A nanobody against a phosphoribulokinase/uridine kinase domain

The target was a phosphoribulokinase/uridine kinase domain-containing protein from leotiomyceta: MFSSLSPPKARFDSSRSSSPQESKRIVVGIAGVPGSGKTTLASLTAARVNELYLESHRDEDPVAVAVPMDGFHYTREHLAGMANAAEAIHRRGAAFTFDAEGFRRLIESLTAPESKTVTAPSFDHATKDPVADAITIPPSTRIVLVEGNYCALDKPVWRDAAALLTERWFIDTPPSLAHQRLATRHLASGIVATAEEGWARATGPDDLNAQEIRACRLPCDEVLLIT

The starting binder was this nanobody: QVQLVESGGGLVQAGGSLRLSCAASGRTAIIYAMGWFRQAPGKERESVAAIDWKSGNTHYADSVKGRFTISRDNSKNTVYLQMNSLKPEDTAVYYCAAAASLSITDEDAYAYWGQGTQVTVSS

Predicted structure:
């Protein structure tokens, strides 16, 4: 039975999450390999939490939001300026092509004892670059589902961010399913022109990222088997 | 539980205009963004336009920039897509979608979907 769609009890305690000034937020990191379904899980979970919360708090703001890590991609201009630019451009999506310090600062801000408005970058899928301060998370948001490949990565800076999370969830997706989903996405997004190119990228550079994610995974509170 | 109902589709001559509407009902307070997607026969569904409720920031696919405008009436929980200078390539089923995520161009961030409305542009 798939138990990963049930929110943790602490995250559904709306009486505790509705006091924005006096308690720290619940911040859940949802990690997994590229193509594992992190974004969908985060979005559906946030939607379900808000549905339950607003049943008894009808005229209030939603308390949960899903926030992607993809806004922390370094810009293409930044990658081109790196000492290893050719590798960085080829390997875009690998952990070293993200602003890990920026991500750590986001998690610190979200988990601060006194909640304030927090901003985060978004990723513009048309331009393939991040947009600074495009996401605003008000103090009334008490539950944040941060999703990204590296939310549970045991590497410098990434592990510091992961240590601040309330919980870490990992989506354990069969490699063949992850490759298929990712190849389809590459074609749909225009990163590649053909299905064969999408498959090659999913099983090449993206798979190197998947290997690192699995090999360097921190302990997670939930491991969600997707079939 | 959010229901989305599209309207305004139909047949139009190339160069013409249509205005799509999407009415959201149910627990609409959970919506952070709404967008329009389209799917032509045999093609993958693609993002057309999206709007962030709080910031008002909009996004458009390159193929529709300057021709399409997304807008919202918060008092009616309705989003609109004004489509001008229509081309045969715009022929598709257009879907309204609503997100509980702040990544407004990613289809996977959209938790609620309408039934779709057909737009056909004749040459």
């Amino acid at each position: 039975m798939f138990s990963s769609l049930s929110p943790p009890k602490a995250r559904f305690d709306s009486s505790r999450s509705s006091s924005p000034q006096e308690s720290k937020r619940i911040v859940v990191g949802i990690a997994g390999v590229p193509g594992s379904g992190k974004t969908t899980l985060a979005s559906l979970t946030a939607a379900r939490v808000n549905e339950l919360y607003l049943e008894s708090h009808r005229d209030e703001d939603p308390v949960a939001v899903a926030v992607p890590m993809d806004g922390f991609h370094y810009t293409r201009e930044h990658l081109a300026g790196m000492a290893n630019a050719a590798e960085a451009i080829h390997r875009r999506g690998a952990a070293f092509t993200f602003d890990a310090e920026g991500f750590r600062r986001l998690i610190e801000s979200l988990t601060a004892p006194e909640s304030k408005t927090v901003t985060a970058p978004s990723f513009d899928h048309a331009t393939k670059d991040p947009v600074a301060d495009a996401i605003t998370i008000p103090p009334s948001t008490r539950i944040v589902l941060v999703e990204g490949n590296y939310c549970a990565l045991d590497k410098p800076v990434w592990r510091d961010a992961a240590a601040l999370l309330t919980e870490r969830w990992f989506i354990d997706t069969p490699p063949s399913l992850a490759h298929q989903r990712l190849a389809t996405r590459h074609l749909a997004s225009g990163i590649v022109a053909t299905a064969e190119e999408g498959w090659a990228r999913a099983t090449g550079p993206d798979d190197l990222n998947a290997q690192e994610i699995r090999a360097c995974r921190l302990p997670c509170d939930e491991v969600l088997l997707i079939t | 539980q959010v229901q989305l109902v599209e309207s305004g589709g139909g047949l139009v001559q190339a160069g013409g205009s249509l205005r799509l509407s999407c009415a959201a009902s149910g627990r609409t307070a959970i919506i952070y963004a709404m967008g329009w997607f389209r799917q032509a026969p045999g093609k993958e569904r693609e993002s057309v336009a999206a709007i962030d409720w709080k910031s008002g920031n909009t996004h458009y696919a390159d193929s529709v920039k300057g021709r399409f405008t997304i807008s919202r009436d918060n008092s009616k929980n309705t989003v609109y897509l004004q489509m001008n200078s229509l081309k045969p390539e715009d022929t598709a089923v257009y879907y309204c979608a609503a997100a509980a995520s702040l990544s407004i161009t990613d289809e996977d961030a959209y938790a609620y979907w309408g039934q779709g409305t057909q737009v056909t542009v004749s040459s």

The site on the target included a helical stretch from T39 to E55, strands at A64–P68 and A134–I137, a loop around H125, and a second helical patch around R185. It thus offered hydrophobic side chains, charged groups and strand backbone. Residues are numbered sequentially along each chain, without an antibody numbering scheme.

All structures and effects described here are model predictions, and none was measured. Each trial mutated the binder and was compared with the baseline, the best design up to that point. The first baseline was the starting nanobody, which the model could not place reliably on the target.

1. I104->Y, in CDR3, ranked worse. Tyrosine brought an aromatic ring and a hydroxyl in place of a branched aliphatic side chain, but neither version settled into a reliable binding mode, so no contacts could explain the decline. The mutation was dropped.

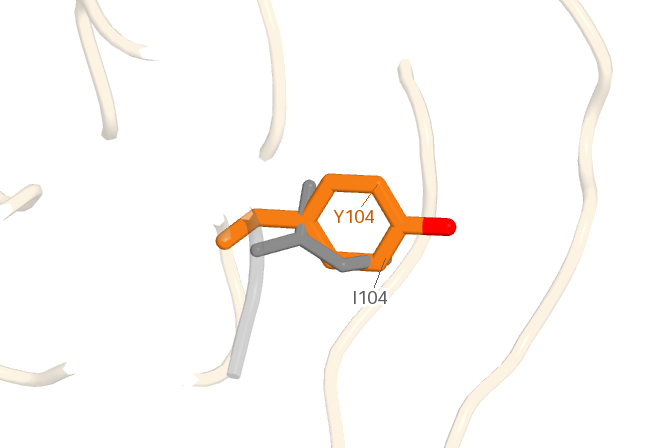
Binder I104->Y, with the old side chain gray and the new one orange; target residues are blue in the close-ups, though none lies near enough to appear here. In every panel, a dashed line is a polar contact in that particular model; some don't hold up in repeat predictions, and the text doesn't count them.

2. A29->G, in CDR1, gave a poorer predicted binder. Removing a methyl group generally loosens the backbone, but with the binder's placement still uncertain, the cause remained unknown. A29 stayed.

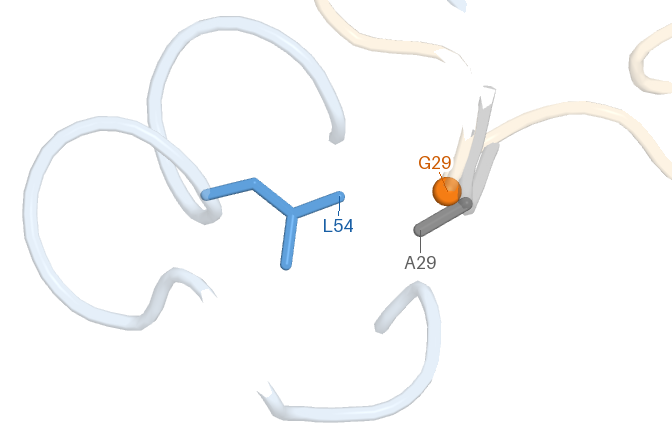
Binder A29->G beside target L54.

3. Y32->W/K54->R/I104->Y ranked far better, and a well-defined complex appeared. In CDR1, W32 lay against target P62, V65 and P138 and hydrogen-bonded to the backbone of A64, a fitting role for a broad ring with an NH donor. In CDR2, R54 formed a salt bridge with target D61 and leaned on P62, while Y104 in CDR3 met target S122 and I135. Since I104->Y had not helped alone, the other mutations probably mattered, but their shares could not be separated. All three entered the baseline.

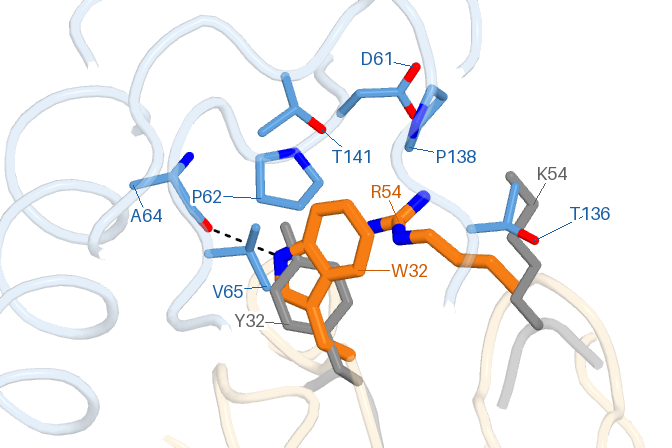
Binder Y32->W and K54->R among target D61, P62, A64, V65 and P138.

4. R54->W/S55->Q/A109->Y was computed to be strongly unfavorable, and the binder lost its defined position. In CDR2, R54 had supplied the charge pairing with target D61, which tryptophan cannot, while S55 had only grazed target T136. In CDR3, A109 had hydrogen-bonded through its backbone to target S43, where a tyrosine might have been too bulky. No single mutation could be blamed, and none was kept.

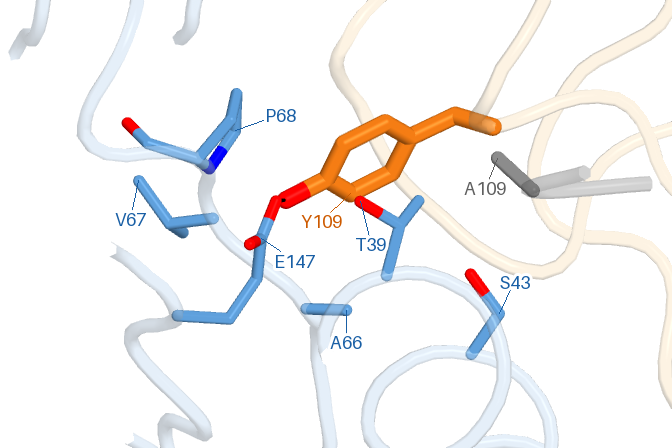
Binder A109->Y near target T39, S43, A66 and P68.

5. With S55->N, predicted binding was improved. Serine had just brushed target T136, whereas asparagine hydrogen-bonded to T136 and to the backbone of target A134. Its longer reach, with an amide that both donates and accepts, plausibly suited this strand. N55 was carried forward.

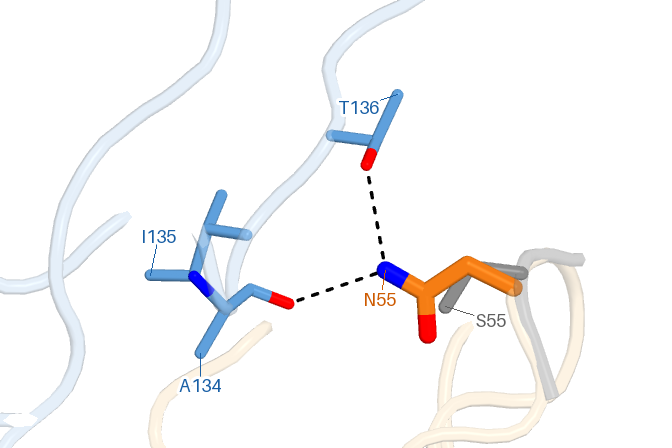
Binder S55->N alongside target A134, I135 and T136.

6. I30->L/R54->W/S101->M ranked far worse and left the complex poorly defined. I30 in CDR1 had rested on target N50, R54 was by then only skimming target P62, and S101 in CDR3 had sat lightly against target S43, V65 and A66. Methionine may have crowded the space between helix and strand. R54->W was also suspect, being shared with trial 4, but it was never tested alone. The baseline stood.

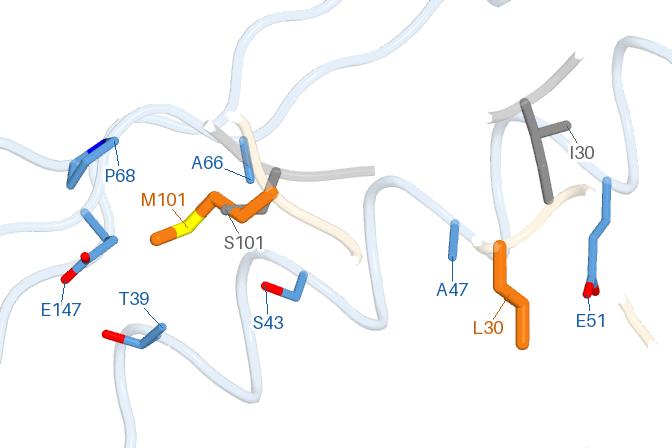
Binder S101->M and I30->L near target S43, A47, E51 and A66.

7. A111->I, in CDR3, was predicted to be helpful. Alanine had scarcely reached target L44, while isoleucine fitted against both S43 and L44, probably covering more of the helix's nonpolar surface. Elsewhere, binder I30 gained contact with target E51, S101 with target A66, and the A100 backbone hydrogen-bonded to target S43. The design advanced even though N55 lost its hydrogen bonds and binder R27 lost its bond to the target E51 backbone. I111 joined the baseline.

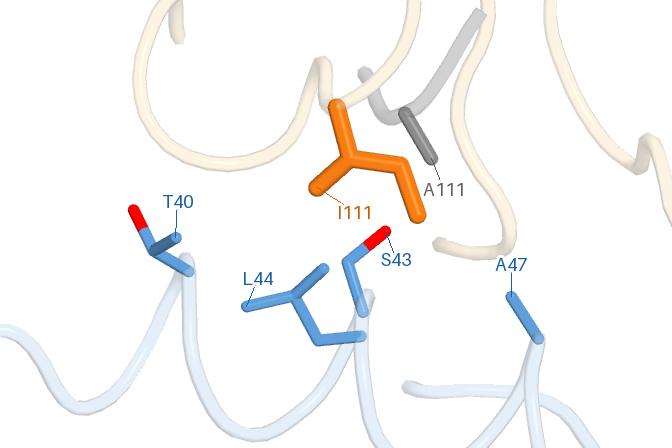
Binder A111->I with target T40, S43, L44 and A47.

8. N57->R/L102->I/D108->L produced a much poorer predicted binder. In CDR2, R57 improved on asparagine's faint touch, lying against target A134 and hydrogen-bonding to the D133 backbone. In CDR3, I102 still met target I135 but lost leucine's contact with V65 and its backbone pairing with A66. L108 stayed near target T39, T40 and R185 but could not keep aspartate's salt bridge to R185. The CDR3 losses seemed the likelier cause, and the set was discarded.

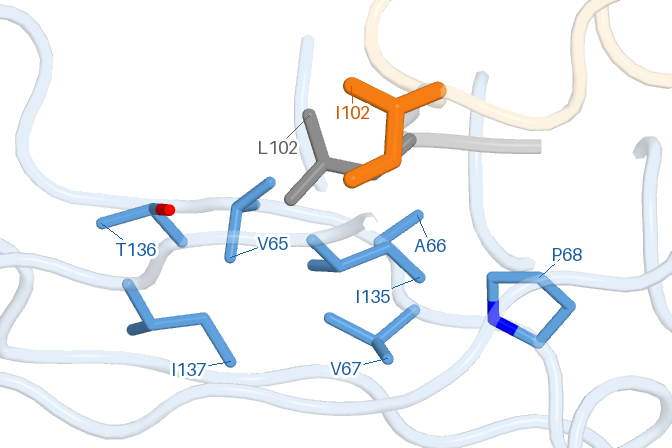
Binder L102->I beside target V65, A66, V67 and I135.

9. A29->S left predicted binding essentially unchanged. Like alanine, serine only skirted target L54 and P62, and its hydroxyl found no target partner. Alanine was retained.

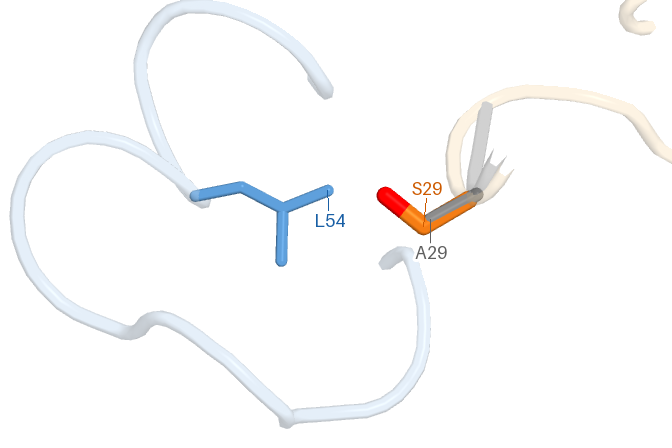
Binder A29->S next to target L54.

10. N57->R by itself ranked about the same. Arginine lay along target A134 and hydrogen-bonded to the backbones of D133 and A134, but binder T105 lost its hydrogen bond to target H125. The changes may have offset each other. The result also pointed to the CDR3 mutations as the trouble in trial 8. N57 remained.

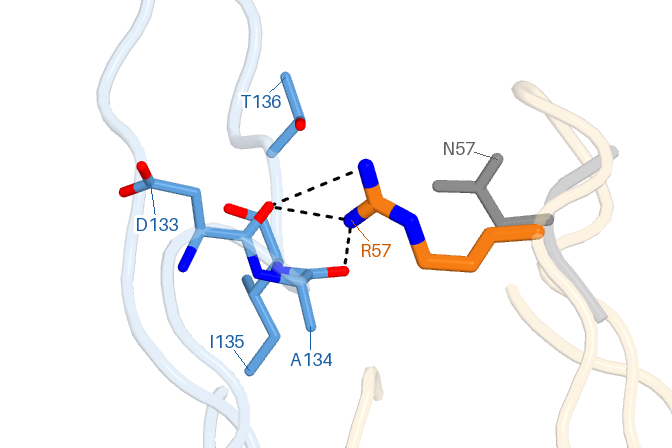
Binder N57->R by target D133, A134, I135 and T136.

11. T105->W, in CDR3, was predicted to be harmless, with no clear gain. Threonine's hydrogen bond to target H125 gave way to ring contact with D124 and H125, and binder D106 came up against target T39. This target loop apparently accepted either polar or aromatic contact. The baseline kept T105.

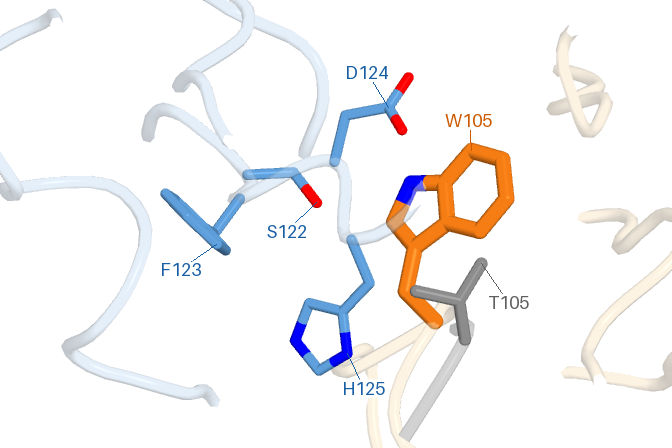
Binder T105->W at target S122, F123, D124 and H125.

12. Y112->W, at the end of CDR3, was computed to be neutral. Tyrosine had been at the fringe of target A47 and E51, and tryptophan sat more firmly on A47. That contact was perhaps too peripheral to matter, and the mutation was not adopted.

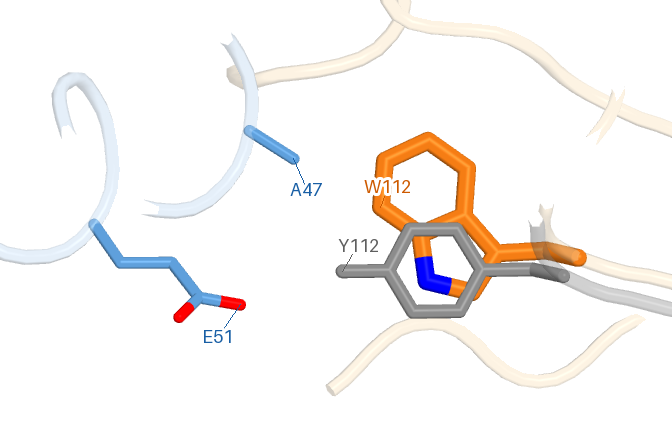
Binder Y112->W near target A47 and E51.

13. R27->K, in CDR1, ranked level with the baseline. Lysine reproduced arginine's contact with target E51 and its salt bridge to E55, suggesting that either long, positive side chain suited this acidic end of the helix. R27 stayed.

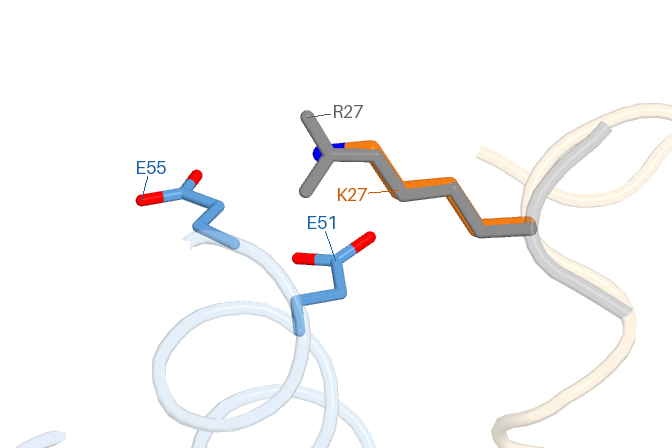
Binder R27->K facing target E51 and E55.

14. With A29->L, predicted binding was again about unchanged. Leucine added a glancing contact with target E60 to those with L54 and P62, but none became close. Together with the serine result, this suggested a tolerant position at the rim. It was not carried forward.

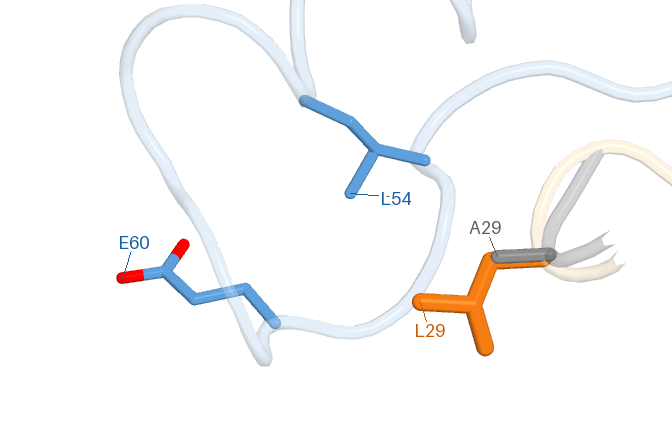
Binder A29->L near target L54 and E60.

15. L102->I by itself was computed to be unfavorable. Isoleucine kept the backbone pairing with target A66 and the contact with I135, but exchanged V65 for V67. Binder T105 lost its bond to target H125, while R27 and S101 gained hydrogen bonds to the target backbone at E51 and A66, respectively. Branching nearer the backbone probably fitted less well here. The decline was smaller than in trial 8, hinting that D108->L had added to that one. L102 was kept.

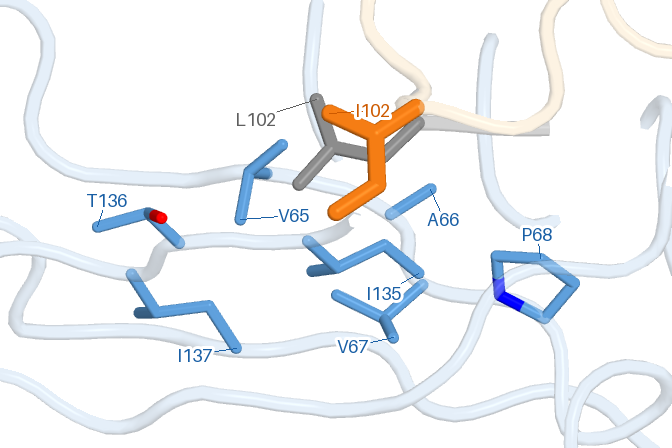
Binder L102->I among target V65, A66, V67 and I135.

16. W32->V/Y104->V/T105->S ranked about the same. V32 still met target P62 and V65 but lost P138 and the hydrogen bond to the A64 backbone. V104 gave up tyrosine's faint contact with target A134 and I135, and S105 preserved the bond to target H125. New hydrogen bonds may have compensated: from the binder's I30 backbone to target N50, and from R54 and N57 to the target backbone at T136 and A134, respectively. The large aromatics were thus dispensable in this combination, but the baseline was not replaced.

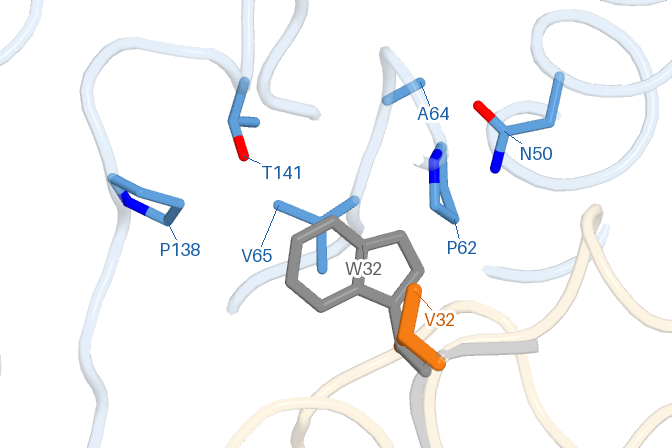
Binder W32->V with target P62, A64, V65 and P138.

The best design was the one from trial 7, carrying Y32->W/K54->R/S55->N/I104->Y/A111->I. It ranked far better than the start and had a confidently modelled interface: QVQLVESGGGLVQAGGSLRLSCAASGRTAIIWAMGWFRQAPGKERESVAAIDWRNGNTHYADSVKGRFTISRDNSKNTVYLQMNSLKPEDTAVYYCAAAASLSYTDEDAYIYWGQGTQVTVSS

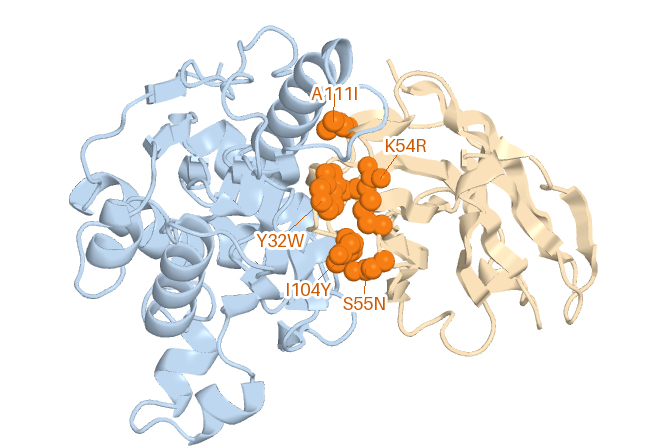
The whole final complex, with the target pale blue, the binder pale orange and the side chains that differ from the start as orange spheres.

The predictions favored a binder whose CDR3 fitted closely between the target's S43 helix and A66 strand. Binder A100 and L102 paired backbones with target A66, and A100 and A109 bonded through their backbones to target S43. Leucine was preferred to isoleucine at binder 102, against target V65 and I135, and isoleucine to alanine at 111, against target S43 and L44. An acidic residue at binder 108 complemented target R185.

Around this core, the predictions supported a positive residue at binder 27 for target E55, isoleucine at 30 along the helix, and a hydrophobic side chain at 32 over target P62 and V65. Binder R54 also rested on P62, and framework E44 and D62 touched target A188 and A126. Asparagine helped at binder 55, although its hydrogen bonds did not persist. The substitutions tried at binder 57, 105 and 112, and serine or leucine at 29, offered little.

The predictions argued against isoleucine at binder 102 and, in the unsettled starting design, glycine at 29 or tyrosine at 104 alone. With less certainty, since these were tested only in combinations, they discouraged tryptophan at 54, bulky residues at 101 or 109, and removing the charge at 108.